Interviewer: How does a small protein grip a surface where greasy side chains, exposed backbone and acidic groups lie side by side? That is the problem on ChpC, a chemosensory pili system protein from Thiohalophilus.

The target's sequence is: MAEITPINTRRDGMAVTGKQASDAVHCLQIPMYEESILLPNAAVAEVVGYLEPEPQPGAPDWYLGKITWREHKVPLVSFEVASGGQDPGALDGARVAVLNTLQGNPRLPYIAIVTQGLPSLKLAREEQVTPDSRDLGDRQSIAGFVQLDGVSLVVPDIDDLESRIQRLQVV

The starting minibinder, 81 residues long, is: QAKKKYKKRVIPLDKNPSLEEAKEQLAAGLKELGLKIFLMLPPFKKKGKISAYVDAEDEDGNPAVLIVRNSNAAIVLIKVN

A model of the two together, with the target as the first chain:
Amino acid sequence: MAEITPINTRRDGMAVTGKQASDAVHCLQIPMYEESILLPNAAVAEVVGYLEPEPQPGAPDWYLGKITWREHKVPLVSFEVASGGQDPGALDGARVAVLNTLQGNPRLPYIAIVTQGLPSLKLAREEQVTPDSRDLGDRQSIAGFVQLDGVSLVVPDIDDLESRIQRLQVV
Amino acid sequence: QAKKKYKKRVIPLDKNPSLEEAKEQLAAGLKELGLKIFLMLPPFKKKGKISAYVDAEDEDGNPAVLIVRNSNAAIVLIKVN
């Protein structure tokens, strides 16, 4: 089994609990190839070292296969390829972010994406996260874009990605 | 190993709200559910559906994630240990 180095999705209790909403933002900025994702902390179950997927013949190029994580078989995808971004190619320094799914399907409790490094906790106020009006174009599985500290970040559409995985009938 | 469980809660929304109306209705619904909101990402609208992500927690410290999947309701998932 590949080594798993979990990241604590609950930060210091002072930063996660007992704080007023206007004082803290509990999001993960997840590095990807040529862009970064922003997700609320609660959407991420765990970040671990890269786990080699069992490939699925005939699957689309964004579906990398299933990994074994905490006794679950979890679909692993390349979000860049799935969303119409650039294929990163190399996996040096890659991690796996295991995400909580949102549709309540008991056969698909988690999905995972390959990251290009360790996510970072962003502690920002709500007013610092503003909409970015970039055009989606032909991109898929993106809910929208936001600006944080002058950086444009991608907010993935986890619900859409979950549906796309289900349509592959690999679960 | 048992999977983590979720509690589901529903916040009704008006049919076809504007993004600002949806943000207000979501914030009011989250407050009525007793959730502490740390962040609500700006909501988005795509193909008539509104997406909104919220970082929040319930009174027991369980984290909550919100997504709107249907046109007139938001679903709040609270992750329980």
């Amino acid at each position: 089994m590949a080594e798993i180095t979990p990241i604590n999705t609950r930060r210091d209790g002072m930063a996660v609990t007992g704080k007023q909403a206007s004082d803290a933002v509990h999001c993960l900025q997840i590095p990807m190839y040529e862009e970064s994702i922003l997700l609320p902390n609660a959407a991420v179950a765990e970040v671990v070292g890269y786990l080699e997927p069992e490939p699925q013949p005939g699957a689309p190029d964004w579906y990398l296969g299933k990994i074994t994580w905490r006794e679950h078989k979890v679909p692993l995808v390349s979000f860049e390829v799935a969303s119409g971004g650039q294929d990163p190619g190399a996996l040096d320094g890659a991690r796996v972010a295991v995400l909580n799914t949102l549709q309540g399907n008991p056969r698909l409790p988690y999905i995972a994406i390959v990251t290009q490094g360790l996510p970072s906790l962003k502690l920002a106020r709500e007013e610092q996260v503003t909409p970015d009006s970039r055009d989606l174009g032909d991109r898929q599985s993106i809910a929208g874009f936001v600006q944080l500290d002058g950086v444009s970040l991608v907010v993935p559409d986890i619900d859409d990605l979950e549906s796309r995985i289900q349509r592959l009938q690999v679960v | 190993q048992a999977k983590k469980k979720y509690k589901k809660r529903v916040i009704p929304l008006d049919k076809n709200p504007s993004l600002e109306e949806a943000k207000e209705q979501l914030a009011a619904g989250l407050k009525e559910l007793g959730l502490k909101i740390f962040l609500m990402l700006p909501p988005f609208k795509k193909k008539g559906k509104i997406s909104a992500y919220v970082d929040a927690e319930d009174e027991d410290g369980n984290p909550a994630v919100l997504i709107v999947r249907n046109s007139n309701a938001a679903i709040v998932l609270i992750k329980v240990n």

Designer: Covering such a surface strips water from polar and nonpolar groups alike, so the fit has to be chemical as well as geometric. Every structure and outcome here is a computed prediction, and none is a laboratory measurement.

Interviewer: The first trial puts leucine in place of the binder's Asp55. What happens?

Designer: It is predicted to bind worse, so the starting sequence remains the working design. Asp55, on the fourth strand, rests against target Pro40. Leucine might seem a natural partner for proline, but the variant has no reliable placement, so its contacts cannot explain the loss.

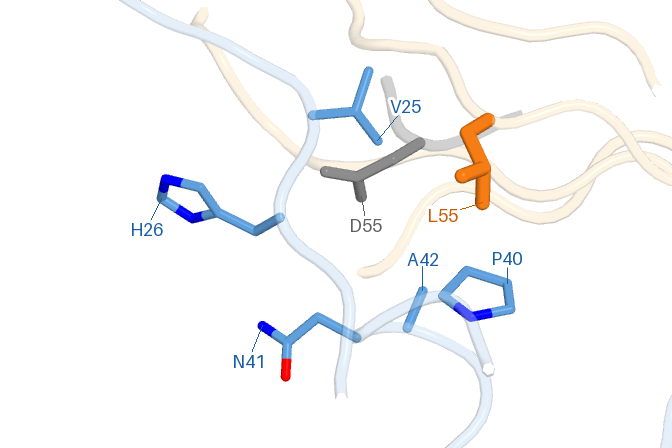
Leucine (orange) in place of Asp55 (gray), with target residues including Pro40, Asn41 and Ala42 in blue. The close-ups each come from a single predicted structure, whose polar contacts are dashed; the discussion ignores those that don't recur across predictions.

Interviewer: And arginine in place of Lys46, on the binder's third strand?

Designer: That outperforms the start in silico and becomes the working design. Lysine hydrogen-bonds to the backbone of target Ile142, whereas arginine bonds to the backbone of target Arg139 and lies against target Leu136. Its broad, flat tip probably suits this loop. Binder Lys49 also gains contact with target Asp159.

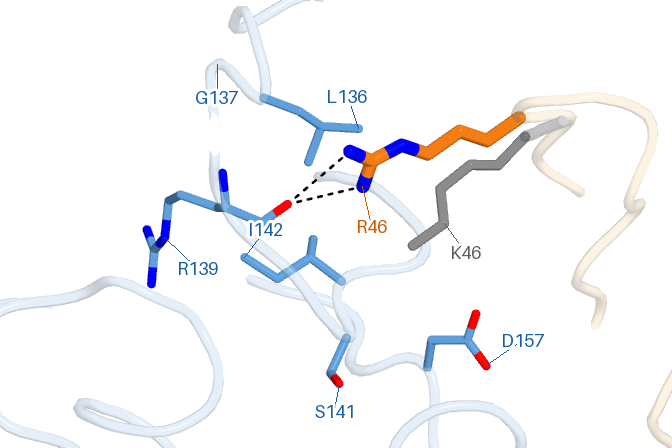
Arginine in place of Lys46, near target Leu136, Arg139 and Ile142.

Interviewer: What about leucine in place of that new Arg46?

Designer: It is a poorer predicted binder, so arginine stays. Leucine touches the target's Leu136, Ile142, Ala143 and Gly144, but its side chain cannot hydrogen-bond. The binder also shifts, breaking the salt bridge from its Lys23 to target Glu126. Nonpolar contact alone seems insufficient here.

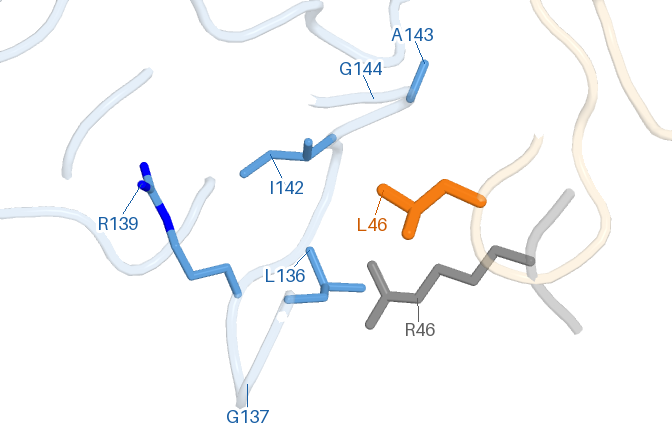
Leucine in place of Arg46, near target Leu136, Ile142 and Ala143.

Interviewer: Suppose the binder has methionine in place of Gln1 and lysine in place of Ala27.

Designer: The pair is superior by the score, and both carry forward. Position 1 has no lasting target contact either way. Lys27, on the helix, forms a salt bridge to target Glu126 where alanine offers nothing, and binder Lys79 gains a hydrogen bond to target Asn100. The bridge is a plausible cause, though neither substitution is tested alone.

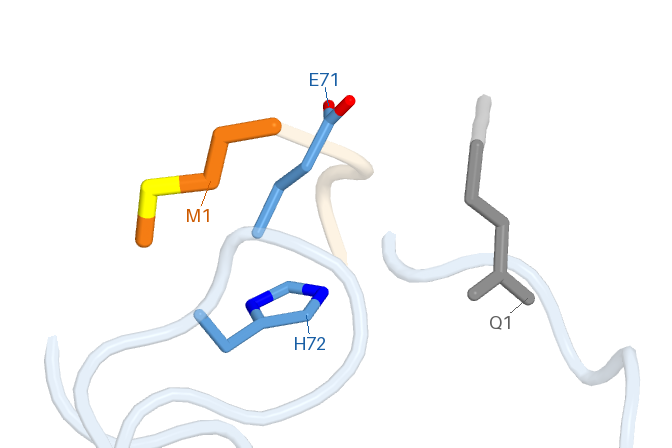
Methionine in place of Gln1, near target Glu71 and His72, with the old binder laid onto the new pose.

Interviewer: How does valine in place of Phe38 fare?

Designer: It underperforms in silico. Phenylalanine, on the binder's second strand, leans on target His26, while the smaller valine meets target Val25. The pose moves and the bond to target Asn100 disappears, so the ring may help seat the binder.

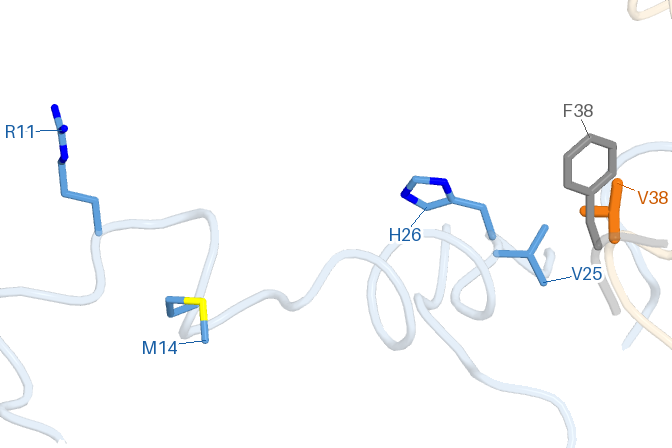
Valine in place of Phe38, near target Val25 and His26.

Interviewer: Take leucine in place of Lys27, isoleucine in place of Val54 and glutamate in place of Lys79.

Designer: Together they are predicted to be harmful. Leu27 gives up the bridge to target Glu126, and Glu79, on the sixth strand, loses target Asn100. Position 54 only grazes the target either way. The shifted binder also loses a bridge between its Arg69 and target Asp159, so blame is hard to assign.

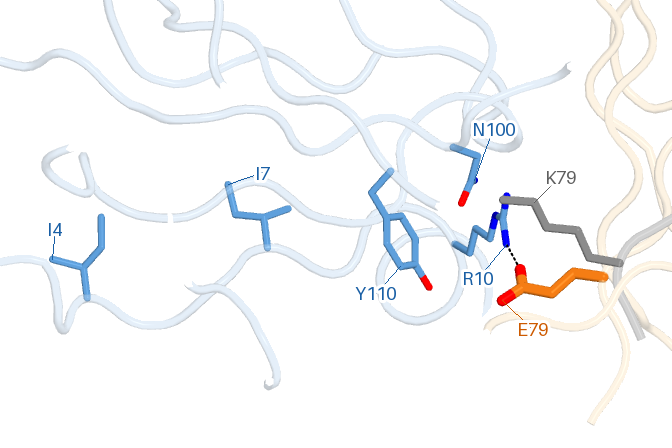
Glutamate in place of Lys79, near target Asn100 and Tyr110.

Interviewer: What of leucine in place of Met40, with tryptophan in place of Phe44?

Designer: That variant is predicted to bind far worse. Binder position 40 just brushes target Glu126 in both. Phe44, on the third strand, covers the target's Ala143 through Val146 and Val155; tryptophan keeps only Ala143 of those and bonds to target Asp157. Binder Leu41 and Pro42 lose contacts as the pose shifts, suggesting that the larger ring fits badly.

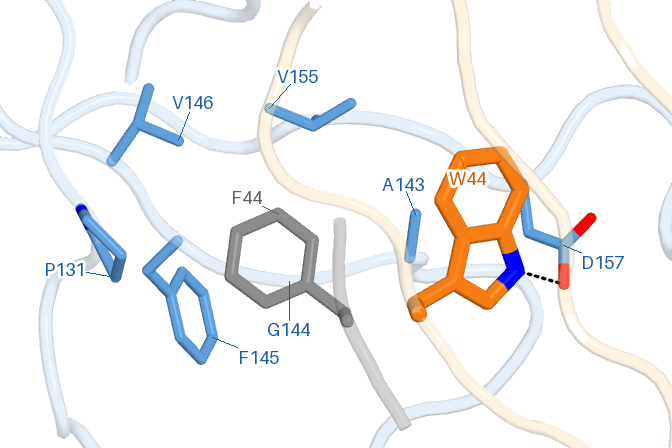
Tryptophan in place of Phe44, near target Ala143, Val146, Val155 and Asp157.

Interviewer: Next come methionine in place of Phe38, methionine in place of Pro42 and isoleucine in place of Lys79.

Designer: The result is far inferior by the score. In the working design, the loop residue Pro42 nestles against target Val129, Thr130, Pro131 and Val146, while the other two meet target His26 and Asn100. The variant cannot be placed with confidence. Losing proline's rigidity may matter, but that is not isolated.

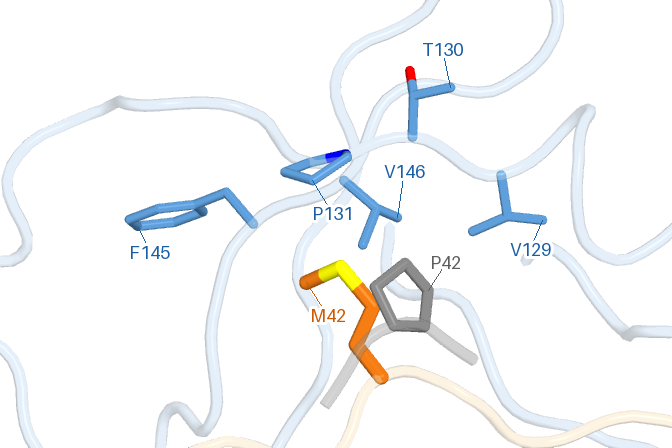
Methionine in place of Pro42, near target Val129, Thr130 and Pro131.

Interviewer: And lysine in place of Phe38, with leucine in place of both Tyr53 and Asp55?

Designer: This is a much poorer predicted binder. Tyr53, on the fourth strand, normally bonds to the backbone of target Pro156 and Ile158, and Asp55 at this stage pairs with target Arg11. Leucine can do neither, though without a trustworthy pose the cause remains open.

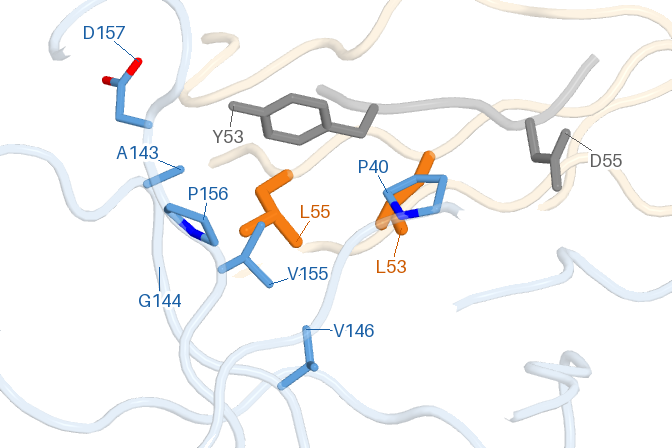
Leucine in place of both Tyr53 and Asp55, near target Pro40, Val155 and Pro156.

Interviewer: Consider methionine in place of Asp55, threonine in place of Lys79 and isoleucine in place of Val80.

Designer: It underperforms badly in silico. The binder sits differently, with Met55 against the target's Leu39 and Pro40. The old side chains' links to target Arg11 and Asn100 are gone, and position 80 stays out of contact. Again a nonpolar residue at 55 accompanies a loss.

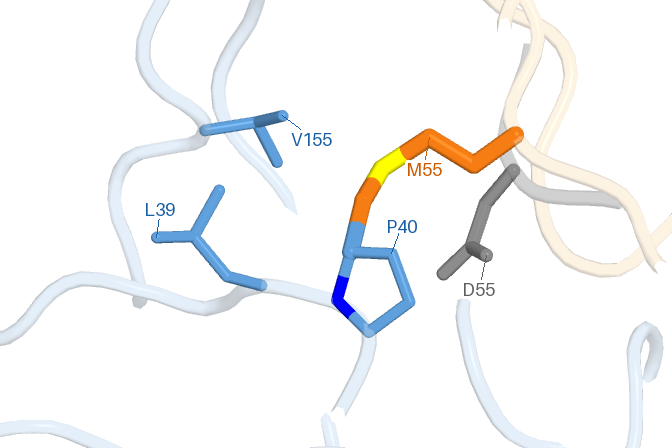
Methionine in place of Asp55, near target Leu39, Pro40 and Val155, with the old binder laid onto the new pose.

Interviewer: What follows from lysine in place of Ser51, arginine in place of Val65 and serine in place of Lys79?

Designer: The trio is predicted to bind far better and becomes the working design. Where serine hardly reaches the target, Lys51 on the fourth strand bridges to target Asp157 and Asp159. Arg65, on the fifth, keeps valine's contact with target Leu102, bonds to the backbone of target Thr101 and meets target Asn100, which Ser79 releases. The new polar links probably outweigh that loss, but the credit belongs to the set.

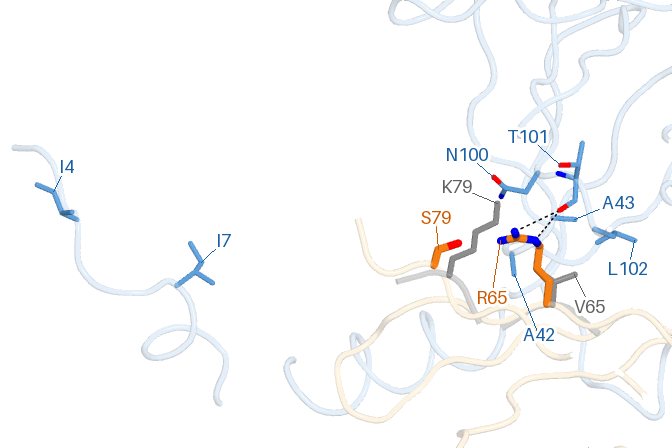
Arginine in place of Val65 and serine in place of Lys79, near target Asn100, Thr101 and Leu102.

Interviewer: How about methionine in place of Phe44 and leucine in place of Tyr53?

Designer: They are predicted to be harmless, with no clear gain, and are not kept. Methionine covers target Ala143, Gly144 and Val146, as phenylalanine does, and adds Val155. Leucine loses tyrosine's hydrogen bonds but still touches target Pro40 and Ile158. Nonpolar coverage may be the main need at both positions.

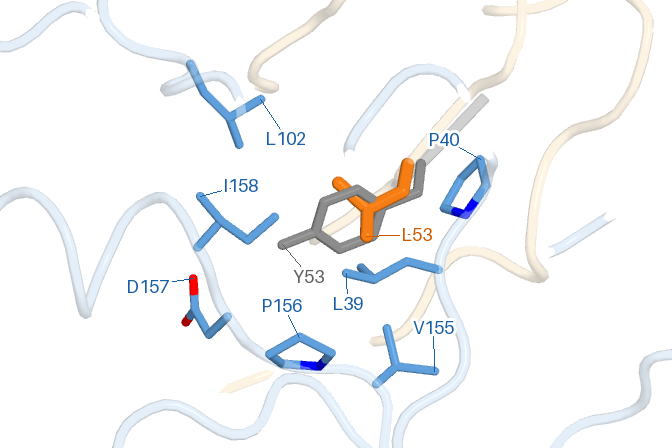
Leucine in place of Tyr53, near target Pro40, Pro156 and Ile158.

Interviewer: Then methionine in place of Ile37, asparagine in place of Pro42 and glutamate in place of Leu77?

Designer: By the score, that is greatly inferior. Ile37 has no stable target contact and Leu77 only skims target Leu102 and Gly104, so suspicion falls on the closely packed Pro42. However, no dependable pose emerges, and the other substitutions could disturb the binder's fold.

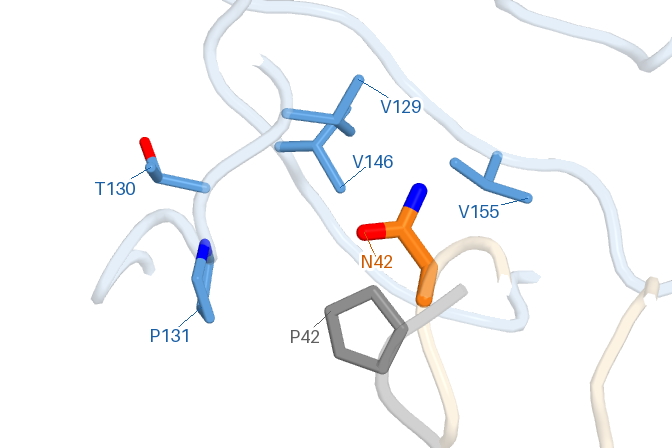
Asparagine in place of Pro42, near target Val129, Pro131 and Val146.

Interviewer: What does serine in place of the binder's Leu39 do?

Designer: It is predicted to be very harmful. Leucine, on the second strand, presses against target Cys27 and Glu126. Serine touches target Val25 instead, and binder Met40 loses its backbone hydrogen bond to target Glu126. Leucine's nonpolar bulk likely holds this stretch in position.

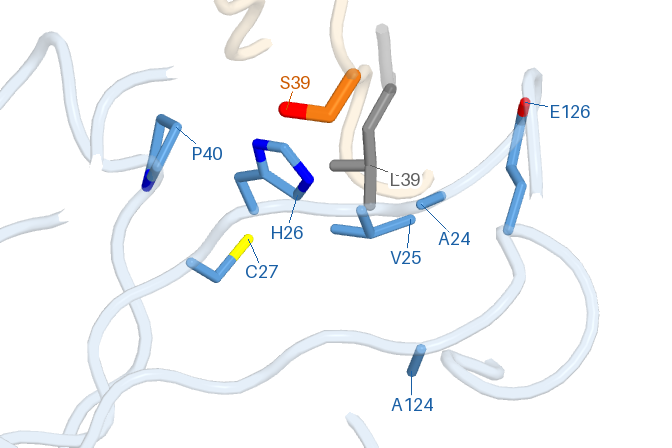
Serine in place of binder Leu39, near target Val25, Cys27 and Glu126.

Interviewer: And serine in place of Lys51, together with leucine in place of Tyr53?

Designer: It comes out about level in silico, and the working design stands. The bridges to target Asp157 and Asp159 go, as do tyrosine's hydrogen bonds. Binder Arg46 gains bonds to the backbone of target Gly137 and Arg139, which may compensate. Those bridges therefore look dispensable in this setting.

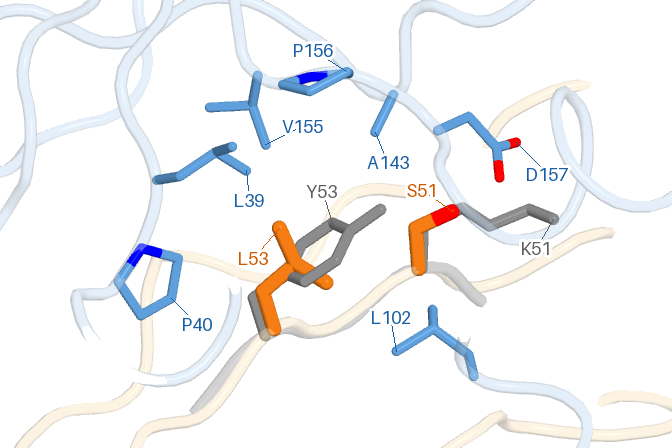
Leucine in place of Tyr53 and serine in place of Lys51, near target Pro40, Ala143 and Asp157.

Interviewer: What about glutamine in place of Lys51, alone?

Designer: It is predicted to bind much worse. Glutamine keeps contact with target Ala143 but loses both bridges, although binder Lys49 picks up target Asp159. Since the serine variant also lacks them, lost charge cannot be the whole explanation, and the contacts leave the difference unresolved.

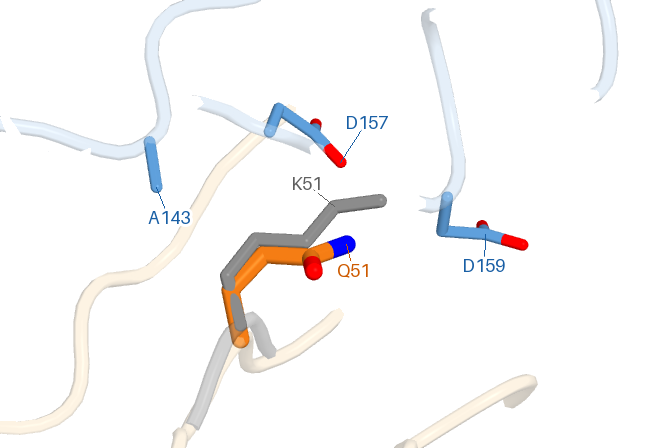
Glutamine in place of Lys51, near target Ala143, Asp157 and Asp159.

Interviewer: Suppose there is aspartate in place of Lys36 and leucine in place of Tyr53.

Designer: Predicted binding is essentially unchanged, and neither carries forward. Binder position 36 has no steady partner on the target with either charge. Leucine again lies against target Pro40 and Ile158, further evidence that tyrosine's hydroxyl is optional.

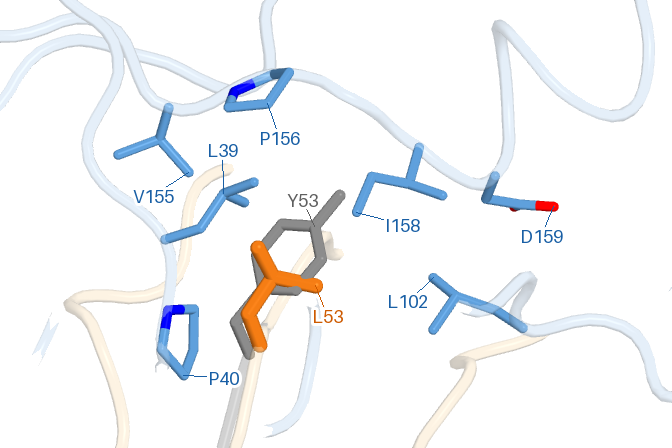
Leucine in place of Tyr53, near target Pro40, Val155 and Ile158.

Interviewer: And asparagine in place of Phe44, with histidine in place of Lys51?

Designer: That pair underperforms by a wide margin in silico. Neither new side chain holds on to the target, giving up the patch around its Val146 and the bridges to its aspartates. The binder shifts, and its Leu39, Leu41 and Arg46 lose contacts too. Either substitution could be responsible.

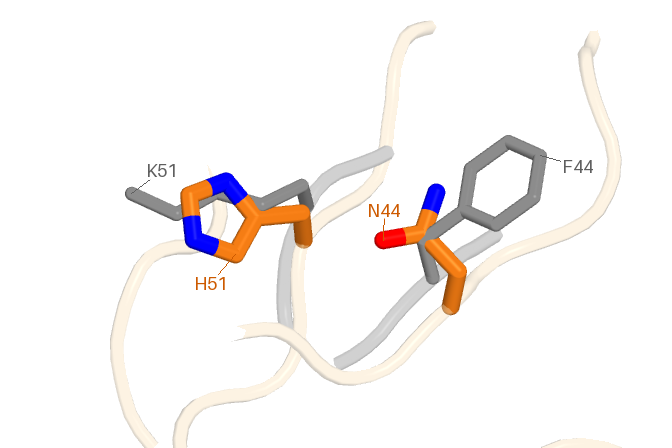
Asparagine in place of Phe44 and histidine in place of Lys51, with the old binder laid onto the new pose and no target residue close enough to draw.

Interviewer: Which design is best overall?

Designer: The one carrying Met1, Lys27, Arg46, Lys51, Arg65 and Ser79. It is a far better predicted binder than the start, with a confidently modelled interface.

Its sequence is: MAKKKYKKRVIPLDKNPSLEEAKEQLKAGLKELGLKIFLMLPPFKRKGKIKAYVDAEDEDGNPARLIVRNSNAAIVLISVN

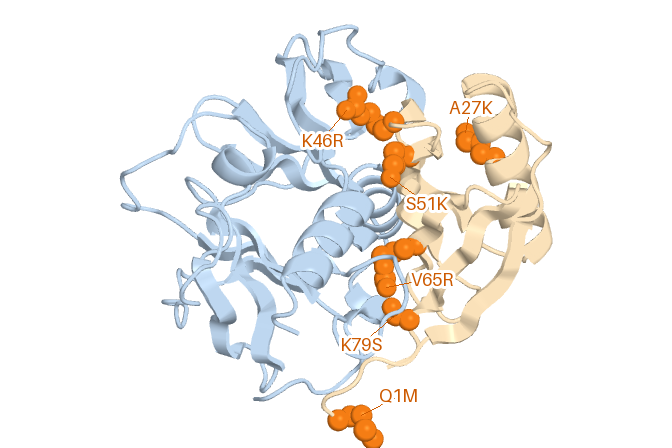
The final complex, with the target pale blue, the binder pale orange and the side chains that differ from the start as orange spheres.

Interviewer: So what does this target want from a binder?

Designer: The predictions favor a nonpolar center: binder Leu39 against target Cys27, Pro42 against target Val129 through Pro131, and Phe44 over target Ala143, Gly144 and Val146. Tyrosine or leucine serves at binder position 53, and methionine at 44 is tolerated alongside that leucine.

Around this center, they favor long, positive side chains: binder Lys23 and Lys27 at target Glu126, Lys51 at target Asp157 and Asp159, and Arg46 and Arg65 bonding to the backbone of target loops.

They disfavor serine at binder position 39, valine at 38, leucine at 46 or 55, and glutamine at 51. Less certainly, because the substitutions come in groups, they also argue against replacing Pro42 or putting tryptophan or asparagine at 44.